The target is a bacterial cyclophilin-like domain-containing protein, or possibly one domain of it: MQNIEIKVKVNSKTFTGKLYDNQTAKAFKALLPLTIKMEDFNRNEKKYDFQKPFPTNNHNPTKISKGDLMIWSDNTLVLFYKSFATPYSYTKLGKIDDPAGLEQALGSGNVTITFE

The starting design is a 63-residue minibinder: QPPRFRVSFADVSKLSLPAQKMLREAQAGYEEPEPGVFVLDLDSPRSREAAEAVARELLERAQ

Predicted structure:
Amino acid sequence: MQNIEIKVKVNSKTFTGKLYDNQTAKAFKALLPLTIKMEDFNRNEKKYDFQKPFPTNNHNPTKISKGDLMIWSDNTLVLFYKSFATPYSYTKLGKIDDPAGLEQALGSGNVTITFE
Amino acid sequence: QPPRFRVSFADVSKLSLPAQKMLREAQAGYEEPEPGVFVLDLDSPRSREAAEAVARELLERAQ
Repeated sequence: MQNIEIKVKVNSKTFTGKLYDNQTAKAFKALLPLTIKMEDFNRNEKKYDFQKPFPTNNHNPTKISKGDLMIWSDNTLVLFYKSFATPYSYTKLGKIDDPAGLEQALGSGNVTITFE
Repeated sequence: QPPRFRVSFADVSKLSLPAQKMLREAQAGYEEPEPGVFVLDLDSPRSREAAEAVARELLERAQ
């Protein structure tokens, strides 16, 4: 399986990340480059609701790590900026390679993020 | 202090997606006051509705 490199750009910072080799990540890759306004949710993630669903393979990861990128339900992109235990199921999409400074770059409110 | 609804992570993970969505959207922020236990304050119509939906599914699953 081969991961795809991406860049996540926010507030003049660029983070390198990867998309996993799965059907969901392929569907997301097809939308890039993508610039969206993401909403803060639960003070641990930024989210964006797409109008059309992605293919899903929901699984409970038990733990979220900073920088994880996932799909909630079938249409909600989530970028996590804290690490925590979760009871919920997500479809894995990718991750930020080094999430140092990610929370600070994202800020506390809504934020425009470019995926490329 | 508002009434509290408690449910294990294991039970939450078994809920239908609509019930999980209601529960997640009723949170005011993330806290895990005990390892593996989800706690929801019943201080709004949304949180009470979420707890009722979760309780209904858990009761139905036990039958």

The site combines strand residues of the target, including F41, E45 and W72, with neighboring loops, one around N42 and another running from K82 to Y90. In the starting design, the binder's first helix sets F9 against target A85, T86 and P87, and V12 against P87 and Y88. From the second helix, Q20 rests on target Y88 and K21 on W72, while R24 lies against target F41, W72 and Y88 and forms a salt bridge with E45. In the following loop, binder Q27 meets target N42 and hydrogen bonds to Y88. All structures and outcomes here are computed predictions, and none has been checked by experiment.

The first candidate carries the swap F38V, in the binder's second strand, and is far superior to the start by the score. The phenylalanine only grazes target Y88, and the valine is in similarly light contact with P87 and Y88. The gains appear along the binder's second helix, where L17 now rests on target N58, Q20 hydrogen bonds to the backbone of S89, and K21 reaches S73. Removing a bulky ring may let the whole binder settle more closely onto the site. This candidate becomes the running best.

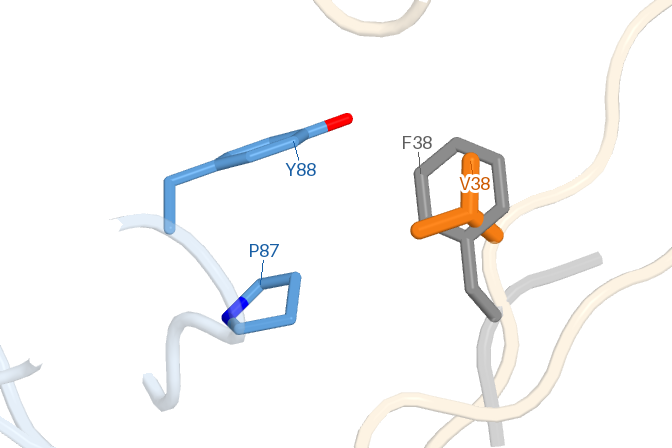
F38V is shown beside target P87 and Y88, with the old side chain in gray, the new one in orange and the target's residues in blue. Throughout, dashed lines are the polar contacts of just the one model drawn; the text goes by what most predictions agree on, which may be fewer bonds.

G29A, in the loop after the second helix, is about level with the running best by the score. Glycine brushes target N42, and alanine brushes both N42 and R43. The extra methyl group seems to be tolerated without adding a substantial contact, and the glycine stays.

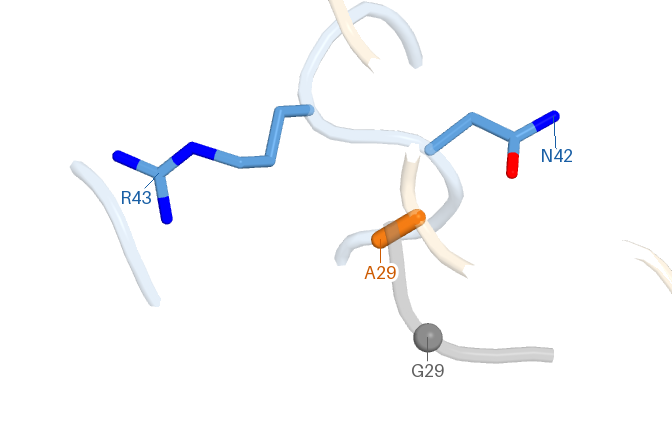
The swap G29A is shown with target N42 and R43.

With F9I in the first helix, the candidate is far inferior by the score. Phenylalanine spans target A85, T86 and P87, whereas isoleucine holds only P87. Both side chains are hydrophobic, so the likely difference is shape: a broad, flat ring can cover a stretch of loop that a shorter, branched chain cannot.

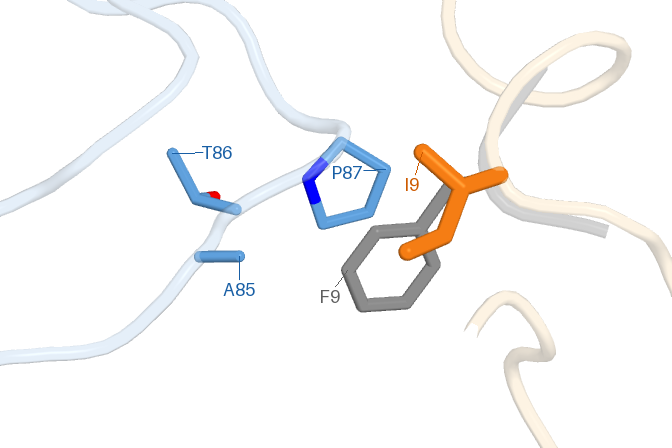
F9I is drawn against target A85, T86 and P87.

A turn along the same helix, V12Y is far inferior to the running best. Valine fits against target P87 and Y88, but the tyrosine variant cannot be placed on the target with confidence, so there are no new contacts to interpret. One plausible reading is that the space has no room for a large ring.

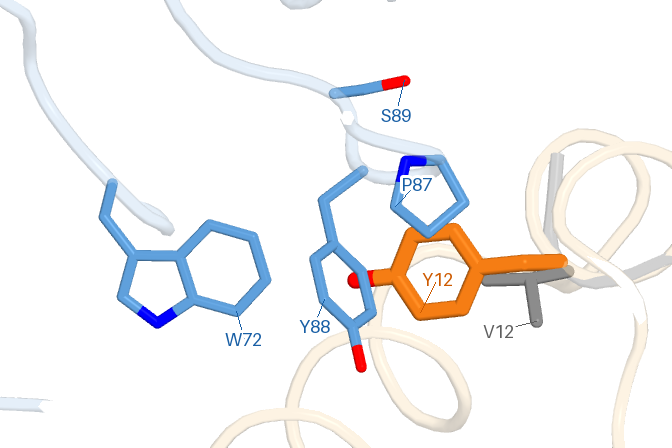
The V12Y variant is laid onto the earlier design's pose, with target W72, P87, Y88 and S89.

The score ranks F9A far inferior. Cutting the binder's ring back to a methyl group gives up target A85 and T86 and leaves only P87. Binder V38 now sits more firmly against P87, but that apparently does little to replace the lost surface.

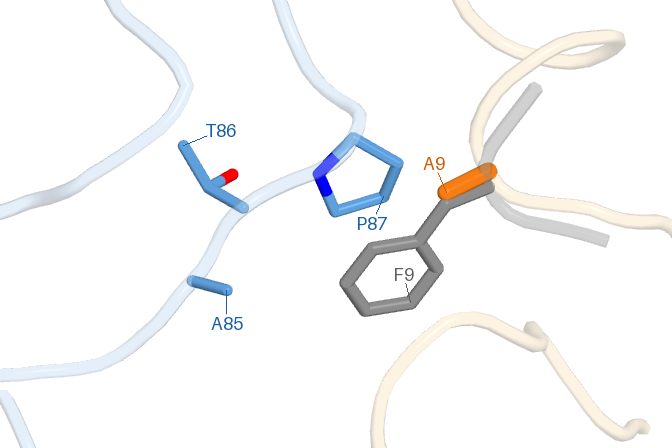
F9A is shown next to target A85, T86 and P87.

Q27F, just past the second helix, is inferior by the score. The glutamine hydrogen bonds to target Y88, something a phenylalanine side chain cannot do, and the ring only skims N42 and Y88. Elsewhere, binder Y30 gains a contact with target N44 while K21 loses S73. The swap appears to trade a well-placed polar interaction for bulk that finds little to rest on.

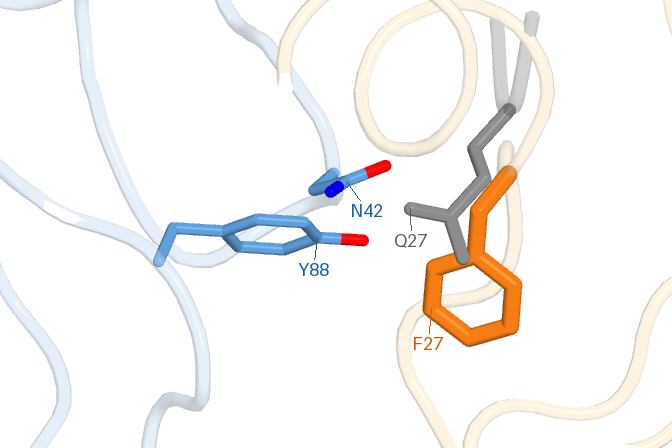
Q27F appears with target N42 and Y88.

In the second helix, R24M gives a candidate that is inferior to the running best. Methionine keeps the arginine's contacts with target F41, W72 and Y88, as a long, flexible chain might be expected to. It cannot keep the salt bridge to E45 or the hydrogen bond to Y90, and binder K21 also slips off target S73. This suggests that filling the space between the aromatic rings is only part of the arginine's job.

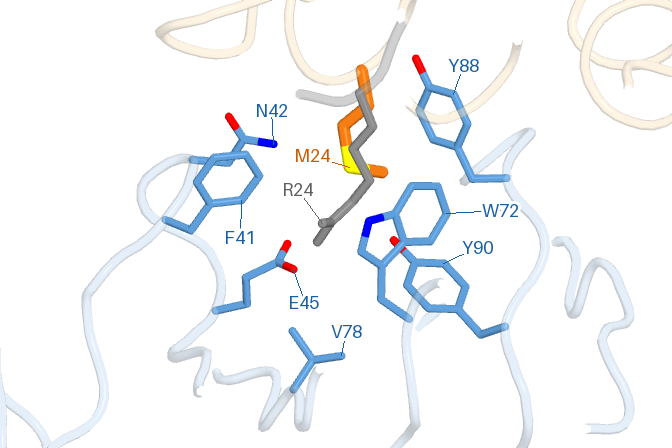
R24M is shown among target F41, E45, W72, Y88 and Y90.

Reversing the charge there with R24E is far inferior by the score. No reliable placement emerges for this variant, so any explanation rests on the arginine's surroundings. Glutamate would bring a negative charge toward target E45 and offer less hydrocarbon to the nearby rings, which could be why it fares worse than neutral methionine.

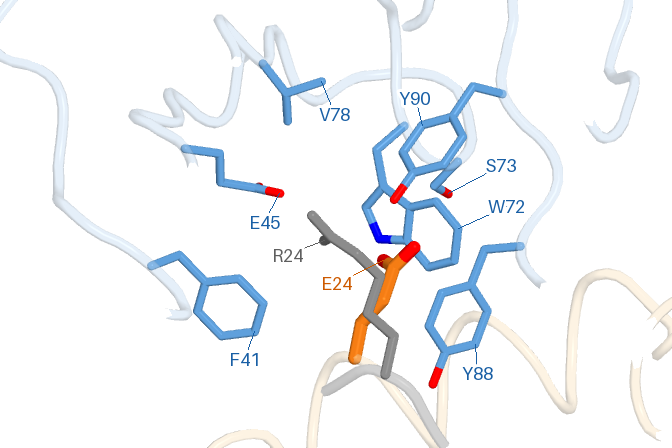
The R24E variant is overlaid on the earlier design's pose, with target F41, E45, W72, Y88 and Y90.

D11E, in the first helix, leaves the score essentially unchanged. Neither aspartate nor glutamate makes a lasting contact with the target, and the swap preserves the charge while adding a single methylene group. There is little here for the interface to respond to, and the running best keeps D11.

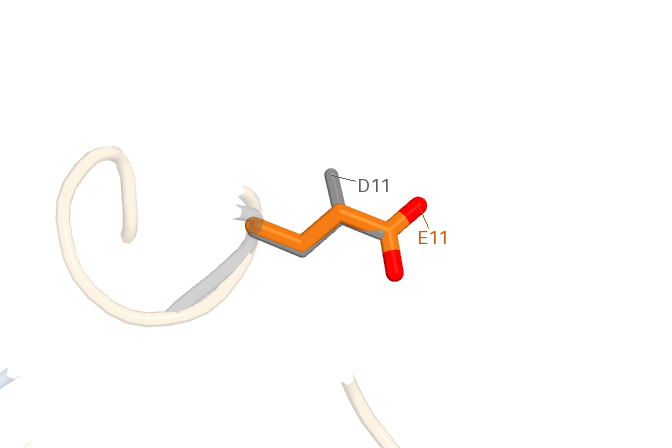
D11E is shown with no target residue near enough to be drawn.

The F9D candidate is far inferior by the score. Aspartate retains target P87 but not A85 or T86, and a new contact between binder R24 and target Y90 does not rescue it. A carboxylate is probably costly against this largely nonpolar patch, although the uncharged swaps at position 9 suggest that losing the ring is damaging enough.

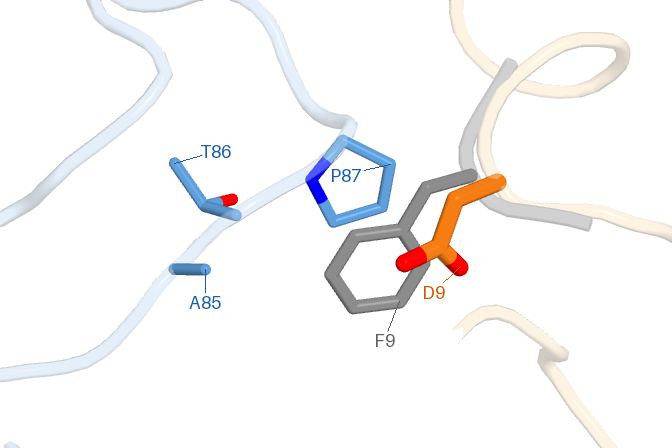
F9D is drawn beside target A85, T86 and P87.

Back in the second strand, V38M is far inferior to the running best. Methionine presses against target P87 and Y88, which valine only grazes, and binder R24 gains a backbone hydrogen bond to Y88. However, binder L17 leaves target N58 and K21 leaves S73, undoing contacts that arrive with F38V. Since both phenylalanine and methionine do far worse than valine, a larger side chain here may hold the second helix out of position. More contact at one residue need not mean a better interface.

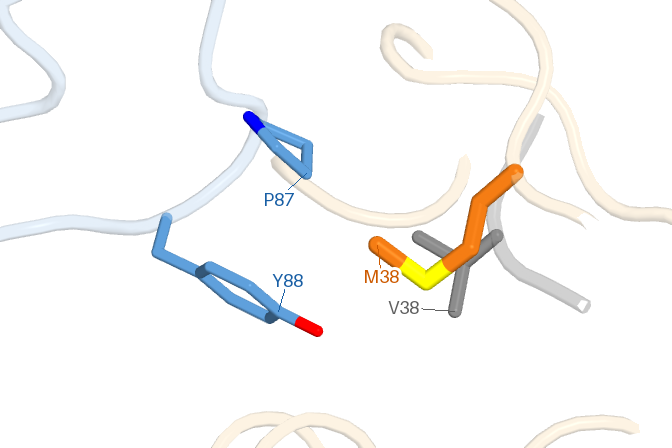
V38M is shown with target P87 and Y88.

By the score, F9N is far inferior. Asparagine is close to aspartate in size but neutral, and it likewise keeps target P87 while losing A85 and T86. Charge alone is therefore unlikely to explain the aspartate result. What these replacements share is that they cover less of the target's loop.

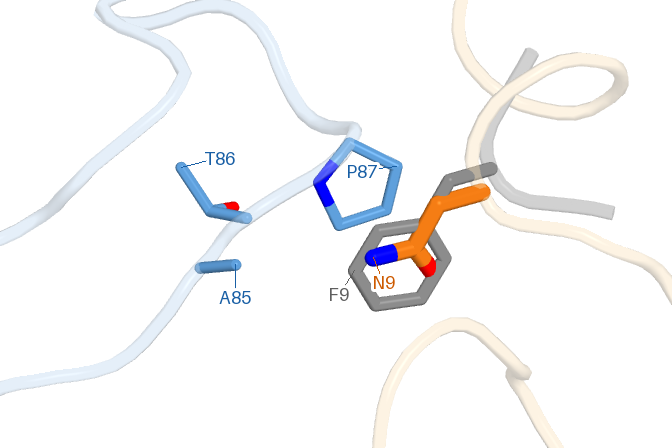
F9N appears alongside target A85, T86 and P87.

A28D, in the loop after the second helix, is superior by the score. Alanine makes only glancing contact with target F41, whereas aspartate engages R43 through both a salt bridge and a backbone hydrogen bond. Nearby, binder Y30 gains contacts with target R43, N44 and K82. The charge pair probably anchors the loop in a position that lets the tyrosine lie against the target. The running best now carries A28D/F38V.

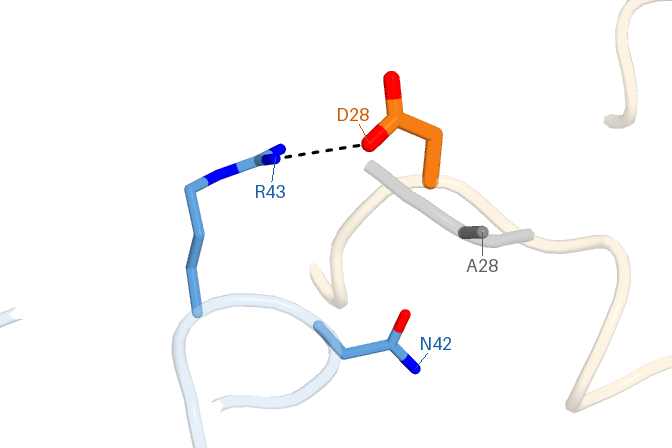
A28D is shown with target N42 and R43, the old binder laid onto the new pose.

Made on this new background, F9A is again far inferior by the score. Alanine keeps only target P87 of the ring's contacts, and binder V38 again closes on that proline. This time binder Q27 also stops resting on target Y88, and G29 loses a backbone hydrogen bond to N42. The added salt bridge evidently does not make F9 dispensable.

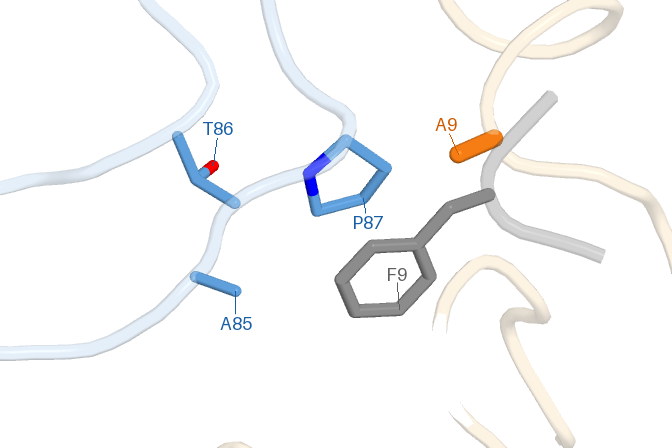
The swap F9A is drawn with target A85, T86 and P87.

R24W produces a candidate far inferior to the running best. Tryptophan still meets target F41, W72 and Y88 and even hydrogen bonds to Y90, but the salt bridge to E45 and the backbone hydrogen bond to Y88 are gone. Along the same helix, binder L17 loses target N58, and Q20 loses both Y88 and its bond to the S89 backbone. The rigid indole may displace the helix as well as removing the charge, which would fit a larger penalty than methionine's.

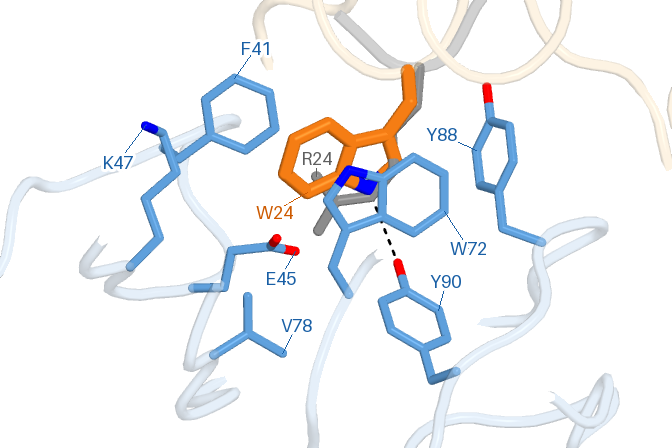
R24W is shown among target F41, E45, W72, Y88 and Y90.

The loop swap E32P is far inferior by the score. Glutamate only brushes target A85, and proline has no persistent contact, so the contacts do not explain a drop this large. Proline restricts the backbone and lacks an amide hydrogen, so a change in the binder's own loop shape is one possibility.

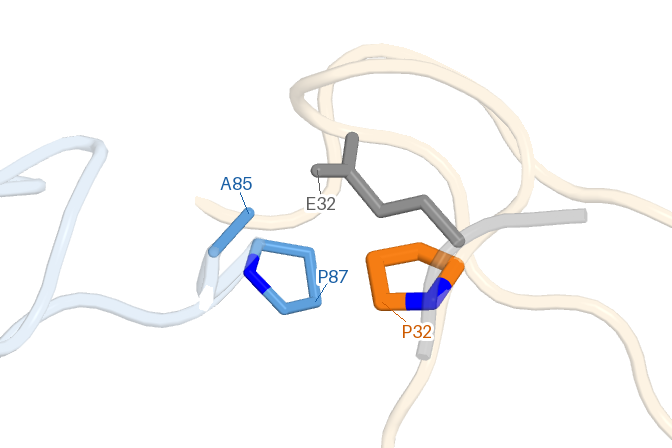
E32P is shown near target A85 and P87, with the old binder superposed on the new pose.

In the same loop, Y30E is inferior to the running best. Tyrosine lies across target R43, N44, K82 and F84, while glutamate scarcely reaches R43. Binder D28 also loses both its salt bridge and its backbone hydrogen bond to R43, and Q27 no longer rests on target Y88. An acid might look suitable beside an arginine and a lysine, but the ring's broad surface seems to matter more, and D28 and Y30 appear to support each other.

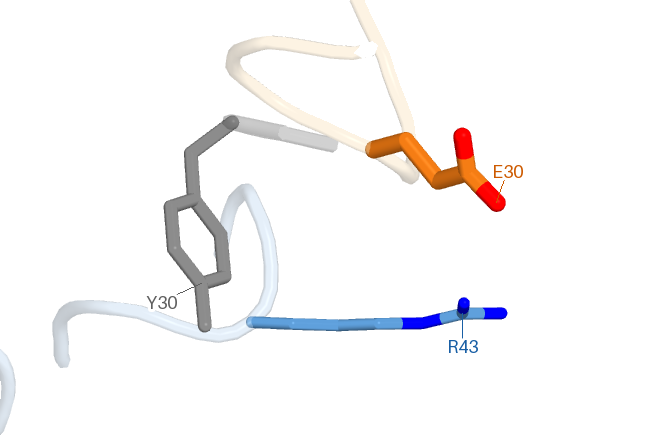
Y30E is drawn with target R43, the old binder laid onto the new pose.

E25N, in the second helix, is inferior by the score. Glutamate lightly touches target F41 and W72, asparagine retains only the touch on F41, and binder L17 loses target N58. These small changes explain the outcome only in part. Asparagine is also a poorer helix former than glutamate, so it may unsettle the helix beside R24.

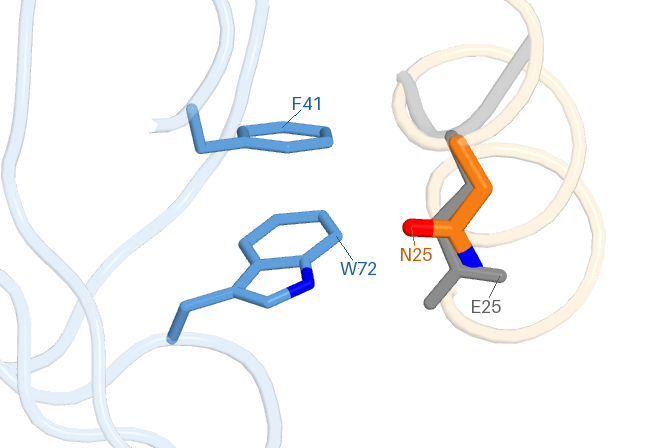
E25N appears with target F41 and W72.

The best design overall is A28D/F38V, which is far superior to the start by the score and has a confidently predicted interface: QPPRFRVSFADVSKLSLPAQKMLREAQDGYEEPEPGVVVLDLDSPRSREAAEAVARELLERAQ

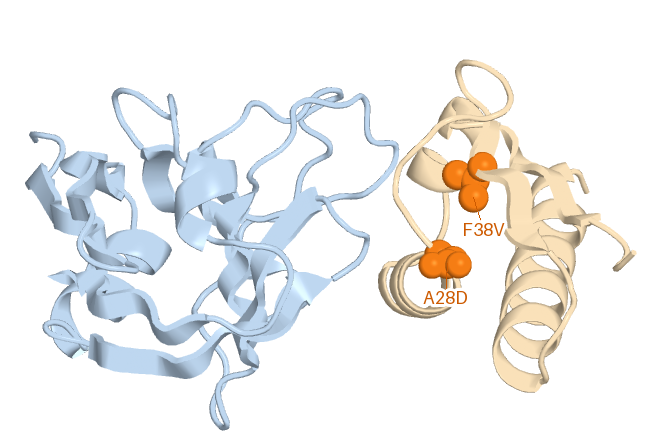
The whole final complex is shown with the target in pale blue, the binder in pale orange and the side chains that differ from the start as orange spheres.

For this target, the predictions favor a binder that covers the A85 to Y88 loop with nonpolar side chains of well-matched size. That means phenylalanine at binder position 9, where every smaller replacement tried loses target A85 and T86, and compact valines at 12 and 38. Tyrosine at 12 and phenylalanine or methionine at 38 are strongly disfavored.

At the center of the site, the predictions favor arginine at binder position 24, which can lie against target F41, W72 and Y88 while pairing with E45 and hydrogen bonding to Y90. Methionine there is worse, and tryptophan or glutamate much worse. In the best model, binder L17, Q20, K21 and L23 support that helix against target N58, W72, S73, Y88 and S89, and glutamate is preferred to asparagine at binder position 25.

In the binder's following loop, the favored residues are a hydrogen-bonding glutamine at 27 for target Y88, an aspartate at 28 for R43, and a tyrosine at 30 across R43, N44, K82 and F84. Binder E31 also pairs with R43 in the model, though no swap tests it, and proline at 32 is best avoided. The conservative swaps at binder positions 11 and 29 make little predicted difference.